User: A binder must pay for stripping water from a helical surface where oily side chains lie among charged ones. How does that play out on the LTXXQ motif family protein from Pseudovibrio, with a 63-residue minibinder?

Target: MRLLFGIFFIIFSLNLANAEEPTKEALLEELFQLTDSTEEAILARSGEGFRTQIEASFKARNVKLADEHLQAIEEIFISEFKKELPELMREIRTLSLETYTIEELQKALELLRTPEGRRFQKKQEMLIQKLVTISVKSGMRAGKRAQPAMAAYMKAHASPK

Starting binder: PSDPEKIGAFLEDAADSAIESGNPEAIEFVADVIRETAEGMEETGTLDPDSARLFARLLRRLA

Backbone model:
Amino acid sequence: MRLLFGIFFIIFSLNLANAEEPTKEALLEELFQLTDSTEEAILARSGEGFRTQIEASFKARNVKLADEHLQAIEEIFISEFKKELPELMREIRTLSLETYTIEELQKALELLRTPEGRRFQKKQEMLIQKLVTISVKSGMRAGKRAQPAMAAYMKAHASPK
Amino acid sequence: PSDPEKIGAFLEDAADSAIESGNPEAIEFVADVIRETAEGMEETGTLDPDSARLFARLLRRLA
Repeated sequence: MRLLFGIFFIIFSLNLANAEEPTKEALLEELFQLTDSTEEAILARSGEGFRTQIEASFKARNVKLADEHLQAIEEIFISEFKKELPELMREIRTLSLETYTIEELQKALELLRTPEGRRFQKKQEMLIQKLVTISVKSGMRAGKRAQPAMAAYMKAHASPK
Repeated sequence: PSDPEKIGAFLEDAADSAIESGNPEAIEFVADVIRETAEGMEETGTLDPDSARLFARLLRRLA
């Protein structure tokens, strides 16, 4: 009698333990893994992306660069970006948890667990990177045009000494 | 070589290539990159006197 009662209690306890669902944080970490958005993946991709963008920008204007100099600049970028990356990842996690619901993460993961879904996501990431590059170039041109007026204003309002 | 020296070597290589090409758009582009680099180094407090002298020399060559 006691042995049979003990077996039923164990079965009920195992069933209750199996009812636990993943946390929002756990779903987000799976999302980052499936989209190659971990610190290591971001660092590697950012270094390659930086070099590619610099090389393409100079080639588009018929300026040739030695690989030695491109590599040196890439290494500097990677070293500096590595210092910022932990804080960036904390900010990305915080923003992601504030932005998505558990239901949205679950639905996104249903897609991203498929090869087709991951391919679509990679294309979206590539498109966004190109759009950011275009926007940065436009902003730099506008900033350069505005800077003489801003510099004159700053000199006119600097410390009286 | 230090990071400022590596940046300087990169910008000098780019300036040499632009001048050799004779292309006015290439020359203007490299000059813009040098100015933006100097501004960024000034904002971060990393613009040393040697780099400042190099950038001024390169900008004169590109003029």

Model: The structures and binding effects are all predictions, so they may be mistaken. Each trial makes swaps in the binder and is compared with the parent sequence, meaning the best design so far.

User: Phe10, in binder helix 1, rests against target Ile54, Phe58, Leu65, His69 and Ile73, while Val30, in helix 2, meets target Val63. Quick check on F10L with V30M: gain, loss, or wash?

Model: A large predicted loss, with no reliable placement on the target. Leucine may underfill the ring's hydrophobic patch, though V30M could contribute.

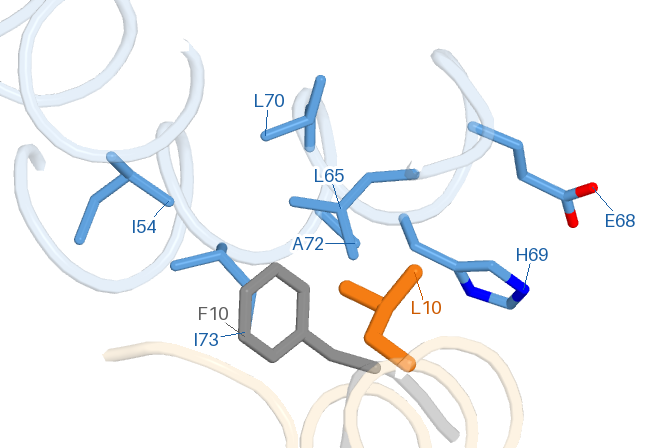
F10L overlaid on the parent pose near target Ile54, Leu65, His69 and Ile73, with the old side chain gray, the new orange and target residues blue. These views use one predicted model apiece and draw its polar contacts as dashes; some don't hold up in repeat predictions, and the text doesn't count them.

User: Phe29, in binder helix 2, lies against target Ser57, Phe58 and Arg61. Following F10L with F29Q, how does binding compare?

Model: It is predicted to be far worse, and no convincing complex forms. Removing both rings probably sacrifices much buried nonpolar surface.

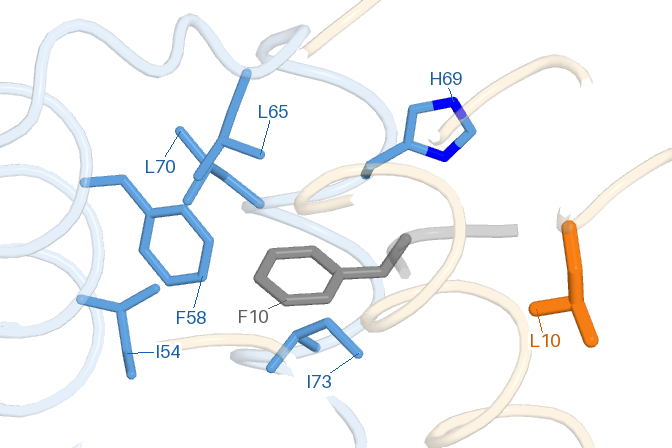
F10L overlaid on the parent pose near target Ile54, Phe58 and Ile73.

User: Ile27 and Thr44, in binder helix 2, make no lasting target contact. How do I27K and T44D change affinity?

Model: They probably raise it, and both enter the parent sequence. Neither new residue steadily touches the target, and binder Phe29 loses target Ser57, so the contacts don't explain the predicted gain.

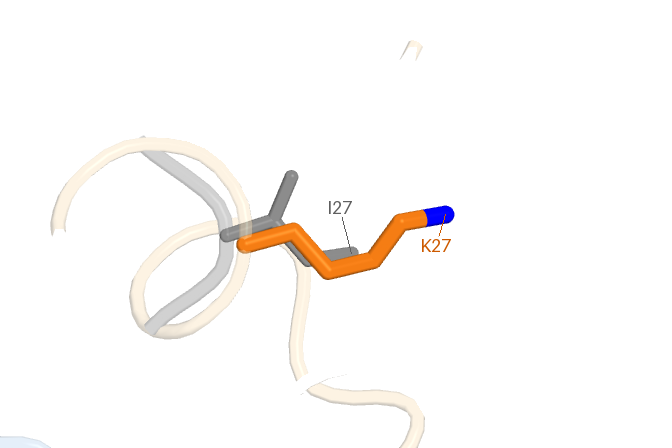
I27K, with no target residue near enough to draw.

User: Binder Ile7, in helix 1, touches target Ile76, and binder Phe29 retains target Phe58 and Arg61. Would I7S with F29H be preferred?

Model: No, the parent sequence is predicted to bind far better. The variant's position is uncertain, perhaps because two hydrophobic contact residues turn polar.

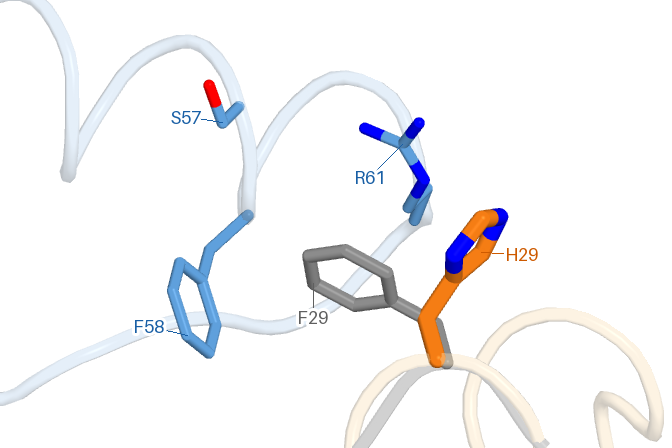
F29H overlaid on the parent pose near target Ser57, Phe58 and Arg61.

User: Binder Ala18, in helix 1, grazes target Val63. Does A18G, with F29E replacing that same ring, weaken or strengthen the grip?

Model: It weakens the predicted grip greatly, leaving no dependable pose. Glycine may loosen the helix, and glutamate, though able to pair with arginine, cannot supply aromatic packing.

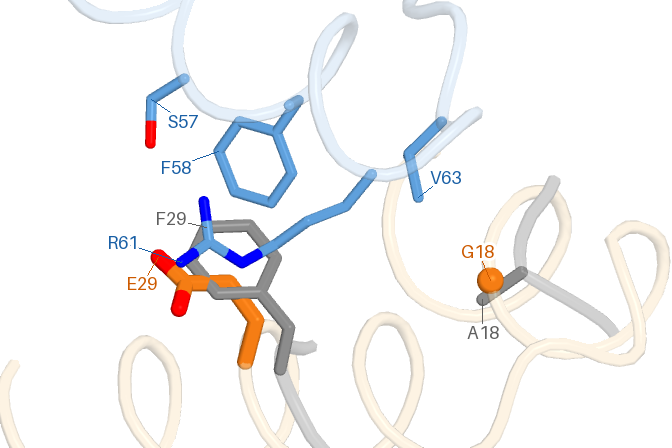
F29E and A18G near target Ser57, Phe58, Arg61 and Val63.

User: Binder Phe10 occupies its hydrophobic patch, and loop residue Asn23 brushes target Asn62. F10Y with N23H: gain, loss, or wash?

Model: A large computed loss, without a clear binding arrangement. Tyrosine's hydroxyl may be costly to bury, but its effect cannot be separated from N23H.

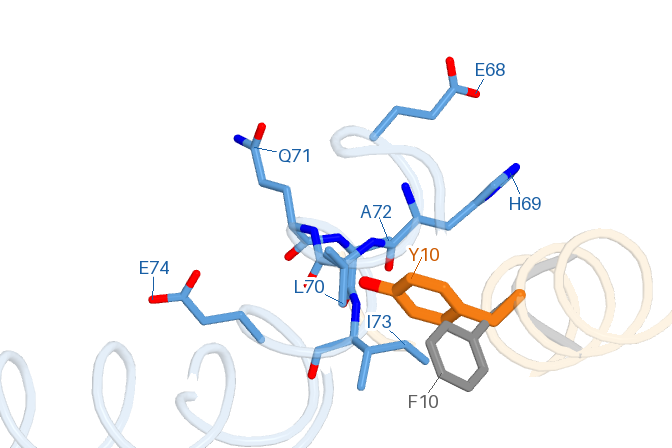
F10Y overlaid on the parent pose near target His69, Leu70 and Ile73.

User: Binder Ser17, in helix 1, hydrogen-bonds to the backbone of target Lys64. Following S17F, with F29V beside target Phe58 and Arg61, how does binding compare?

Model: It is modelled as far worse, with placement unresolved. Phenylalanine cannot make serine's hydrogen bond, and valine probably lacks the old ring's reach.

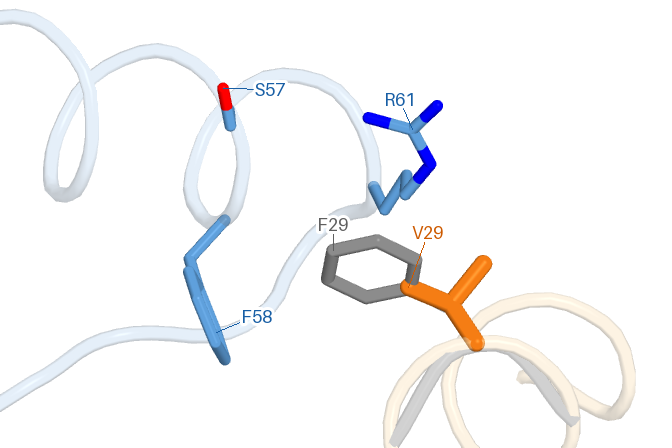
F29V overlaid on the parent pose near target Ser57, Phe58 and Arg61.

User: Binder Ile7 meets target Ile76, and Ala26, in binder helix 2, skims target Arg61 and Val63. How do I7V and A26L change affinity?

Model: They are expected to lower it sharply, and no trustworthy pose emerges. Valine may fall short of its partner, or leucine may crowd the interface edge.

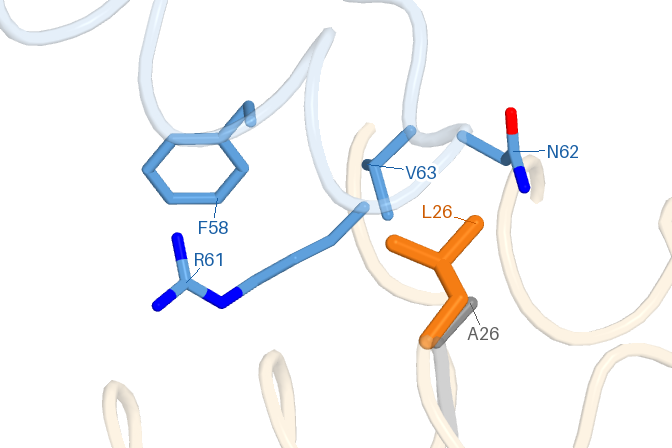
A26L overlaid on the parent pose near target Phe58, Arg61, Asn62 and Val63.

User: Asp50, in binder helix 3, has no stable target partner. Would D50V, with A26P at that lightly touching alanine, be preferred?

Model: Yes, it is predicted to bind far better, and both swaps join the parent sequence. The binder shifts, setting Val50 against target Phe77, Glu80 and Phe81, while Pro26 makes no lasting contact. Binder Lys6 gains a salt bridge to target Glu75, and binder Asp13 a hydrogen bond to target His69. Binder Phe10 and Phe29 leave target Phe58, and target Val63 trades binder Val30 for Phe29.

Valine plausibly suits those aromatic rings and avoids the repulsion aspartate would feel from target Glu80, although proline may share the credit.

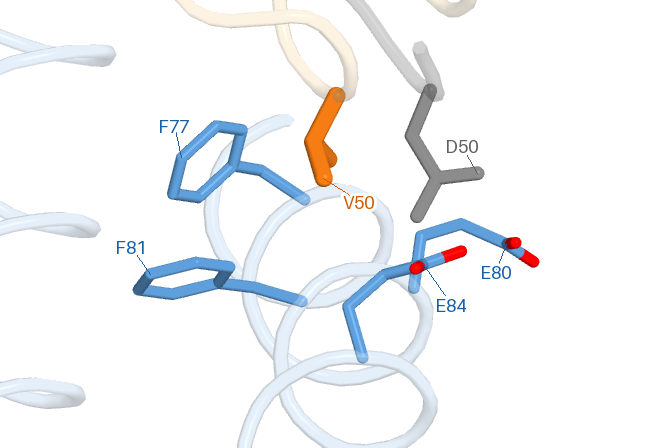
D50V near target Phe77, Glu80, Phe81 and Glu84, with the old binder overlaid on the new pose.

User: Binder Ile7 still meets target Ile76, and binder Phe29 now lies on target Arg61 and Val63. Do I7M and F29K weaken or strengthen the grip?

Model: They weaken it severely in the prediction, which finds no settled pose. Lysine may be repelled by target Arg61, and flexible methionine may fit less snugly.

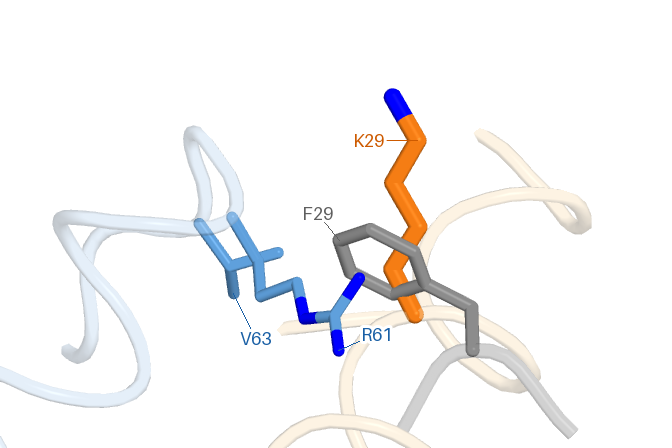
F29K near target Arg61 and Val63.

User: Binder loop residue Asp48 grazes target Phe77, and Leu58, in binder helix 3, grazes target Ile73. D48I with L58I: gain, loss, or wash?

Model: A large predicted loss, with no credible complex. Such light contacts don't explain it, though isoleucine's branching might disturb the loop or helix.

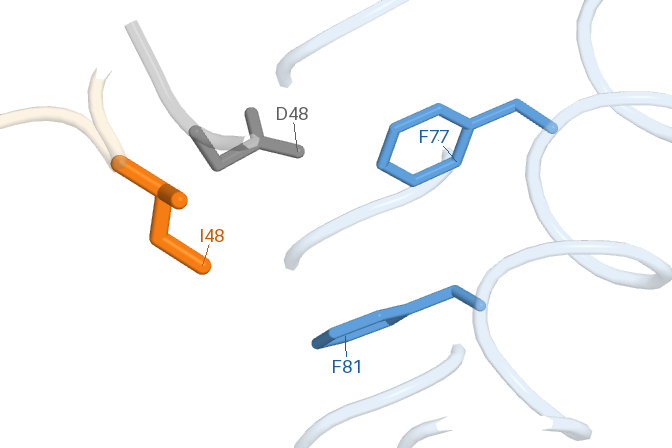
D48I overlaid on the parent pose near target Phe77 and Phe81.

User: Binder Phe10 contacts target Ile54, Leu65, His69 and Ile73, and Met41, in binder helix 2, meets target Gln53. Following F10E and M41G, how does binding compare?

Model: Computed binding is far worse, and the pose is uncertain. Burying a charge among oily residues is probably costly, while glycine removes packing and favors unwinding.

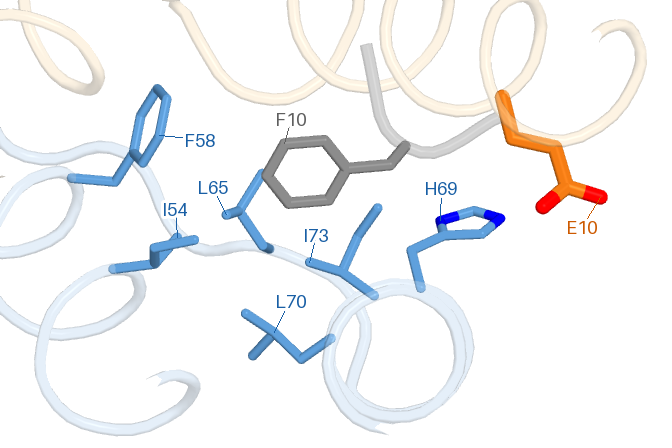
F10E overlaid on the parent pose near target Ile54, Leu65 and Ile73.

User: Binder Glu43, in helix 2, brushes target Val136, Lys137 and Met140, and binder loop residue Gly45 also brushes that valine. How do E43L and G45Y change affinity?

Model: They lower predicted affinity steeply. Binder Leu43 skims target Val136, and Tyr45 reaches target Val132. In a shifted pose, binder Ile34, Met41 and Val50 gain target Phe58, Phe50 and Leu88, respectively. But Val50 leaves target Phe77, Glu80 and Phe81, which may outweigh those additions.

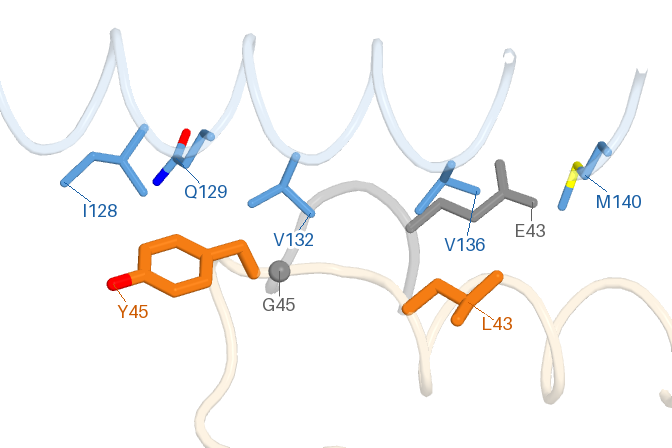
G45Y and E43L near target Val132, Val136 and Met140, with the old binder overlaid on the new pose.

User: Binder Ser17 bonds to target Lys64's backbone. Binder Asp44 now touches target Thr133, hydrogen-bonds to it through backbone, and pairs with target Lys137. Would S17P with D44P be preferred?

Model: No, the parent sequence is expected to bind far better. The variant cannot be placed reliably, probably because the prolines remove polar links and strain their helices.

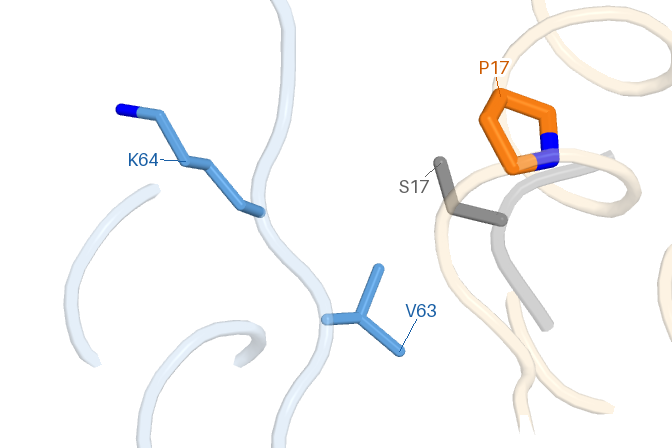
S17P overlaid on the parent pose near target Val63 and Lys64.

User: Binder Asp48 skims target Phe77, and Arg53, in binder helix 3, forms a salt bridge with target Glu84. Do D48Y and R53L weaken or strengthen the grip?

Model: They greatly weaken the modelled grip, leaving no clear pose. Losing the charge pair could be responsible, as could putting a bulky ring in the loop.

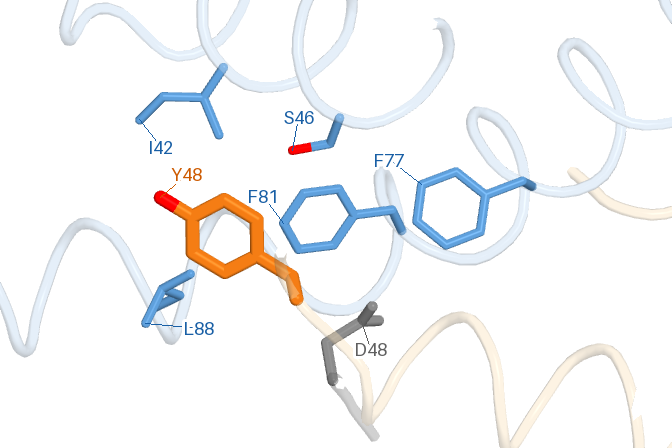
D48Y near target Phe77, Phe81 and Leu88.

User: Binder Ala18 brushes target Val63, and Glu36, in binder helix 2, pairs with target Arg61. A18M with E36L: gain, loss, or wash?

Model: A heavy predicted loss, with the binder's position in doubt. Leucine cannot keep the salt bridge, and methionine may be too large for alanine's space.

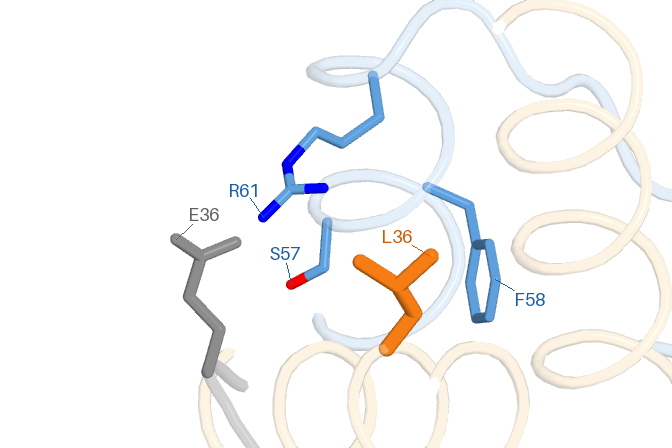
E36L overlaid on the parent pose near target Ser57, Phe58 and Arg61.

User: Binder Glu42, in helix 2, lightly touches target Val136. Following E42K, with A18I beside target Val63, how does binding compare?

Model: It is predicted to be far worse. Neither new residue holds a target contact, the pose moves, and binder Phe29 loses target Val63. Extra bulk at binder position 18 might displace this edge, but the charge reversal could also matter.

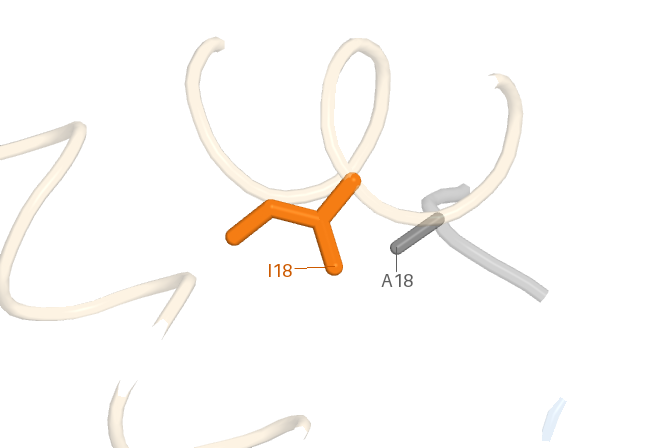
A18I, with the old binder overlaid on the new pose and no target residue near enough to draw.

User: Binder Arg53 pairs with target Glu84, and binder Leu58 just reaches target Ile73. How do R53G and L58W change affinity?

Model: They cut computed affinity sharply. Binder Gly53 loses the salt bridge, while Trp58 lies against target Phe50 and Phe77. The binder repositions, bringing its Phe29, Val33 and Thr37 onto target Phe58, Ile54 and Phe50, respectively. Meanwhile binder Asp3 leaves target Ile76, and binder Lys6 leaves target Ala72 and Glu75. The added packing apparently fails to repay those losses.

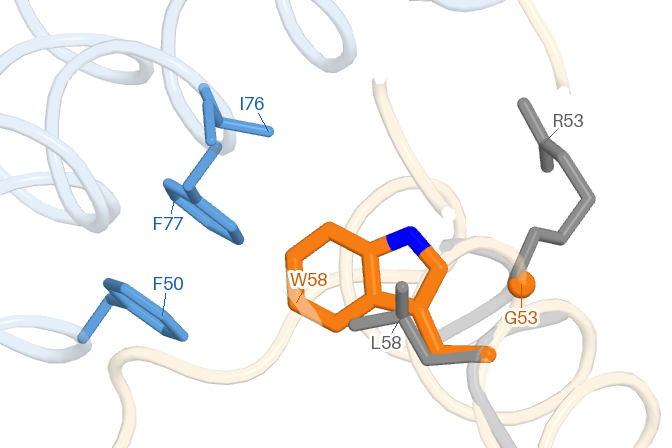
L58W and R53G with target Phe50, Ile76 and Phe77, the old binder overlaid on the new pose.

User: Binder Ser21, in helix 1, hydrogen-bonds to target Asn62's backbone, and binder Met41 meets target Gln53. Would S21W with M41L be preferred?

Model: No, predicted binding is about equal, so the parent sequence stays. Binder Trp21 rests on target Asn62 and Val63, and Leu41 keeps target Gln53. Binder Ser17 gains target Val63, and binder Ile34 gains target Phe58. New packing may offset the lost hydrogen bond.

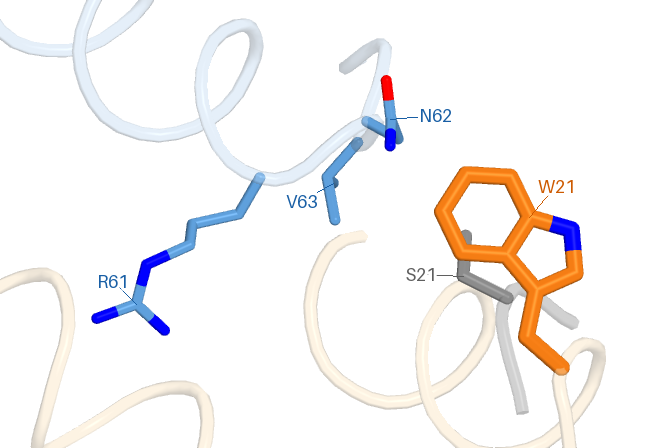
S21W near target Arg61, Asn62 and Val63.

User: Which design is best overall?

Model: The one carrying A26P, I27K, T44D and D50V, which is predicted to bind far better than the start, with a confidently modelled interface.

Final binder: PSDPEKIGAFLEDAADSAIESGNPEPKEFVADVIRETAEGMEEDGTLDPVSARLFARLLRRLA

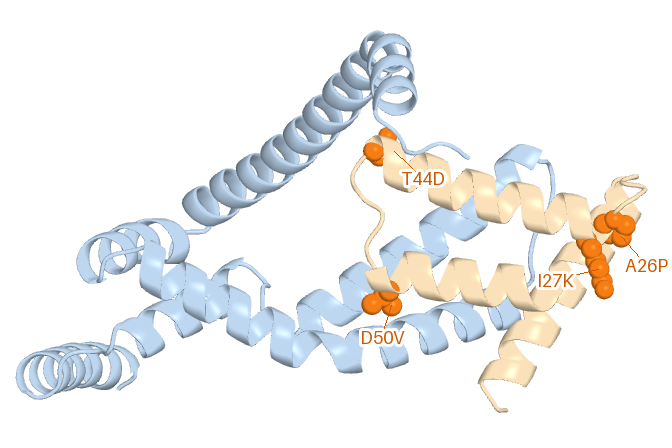
The final complex, with the target pale blue, the binder pale orange and side chains changed from the start as orange spheres.

User: What does this target want from a binder?

Model: The predictions favor a hydrophobic face bordered by matched polar groups. On the binder, that means phenylalanine at 10 for the patch around target Ile54 and Ile73, phenylalanine at 29 against target Arg61 and Val63, and isoleucine at 7 against target Ile76. A small nonpolar side chain at 50 appears to suit target Phe77 and Phe81, while binder Leu54 and Phe55, both untested, cover target Phe50.

Around that face, binder Lys6, Glu36, Asp44 and Arg53 complement target Glu75, Arg61, Lys137 and Glu84, respectively, and binder Asp13 and Ser17 hydrogen-bond to the target's loop backbone.

Because the swaps come in pairs, these individual preferences are inferences. Binder positions 21 and 41 tolerate at least tryptophan and leucine together. Otherwise, the predictions favor keeping Phe10, Phe29 and the salt bridges, and avoiding glycine or proline at helical positions with firm target contacts, as well as bulk that gains new contacts at the expense of existing ones.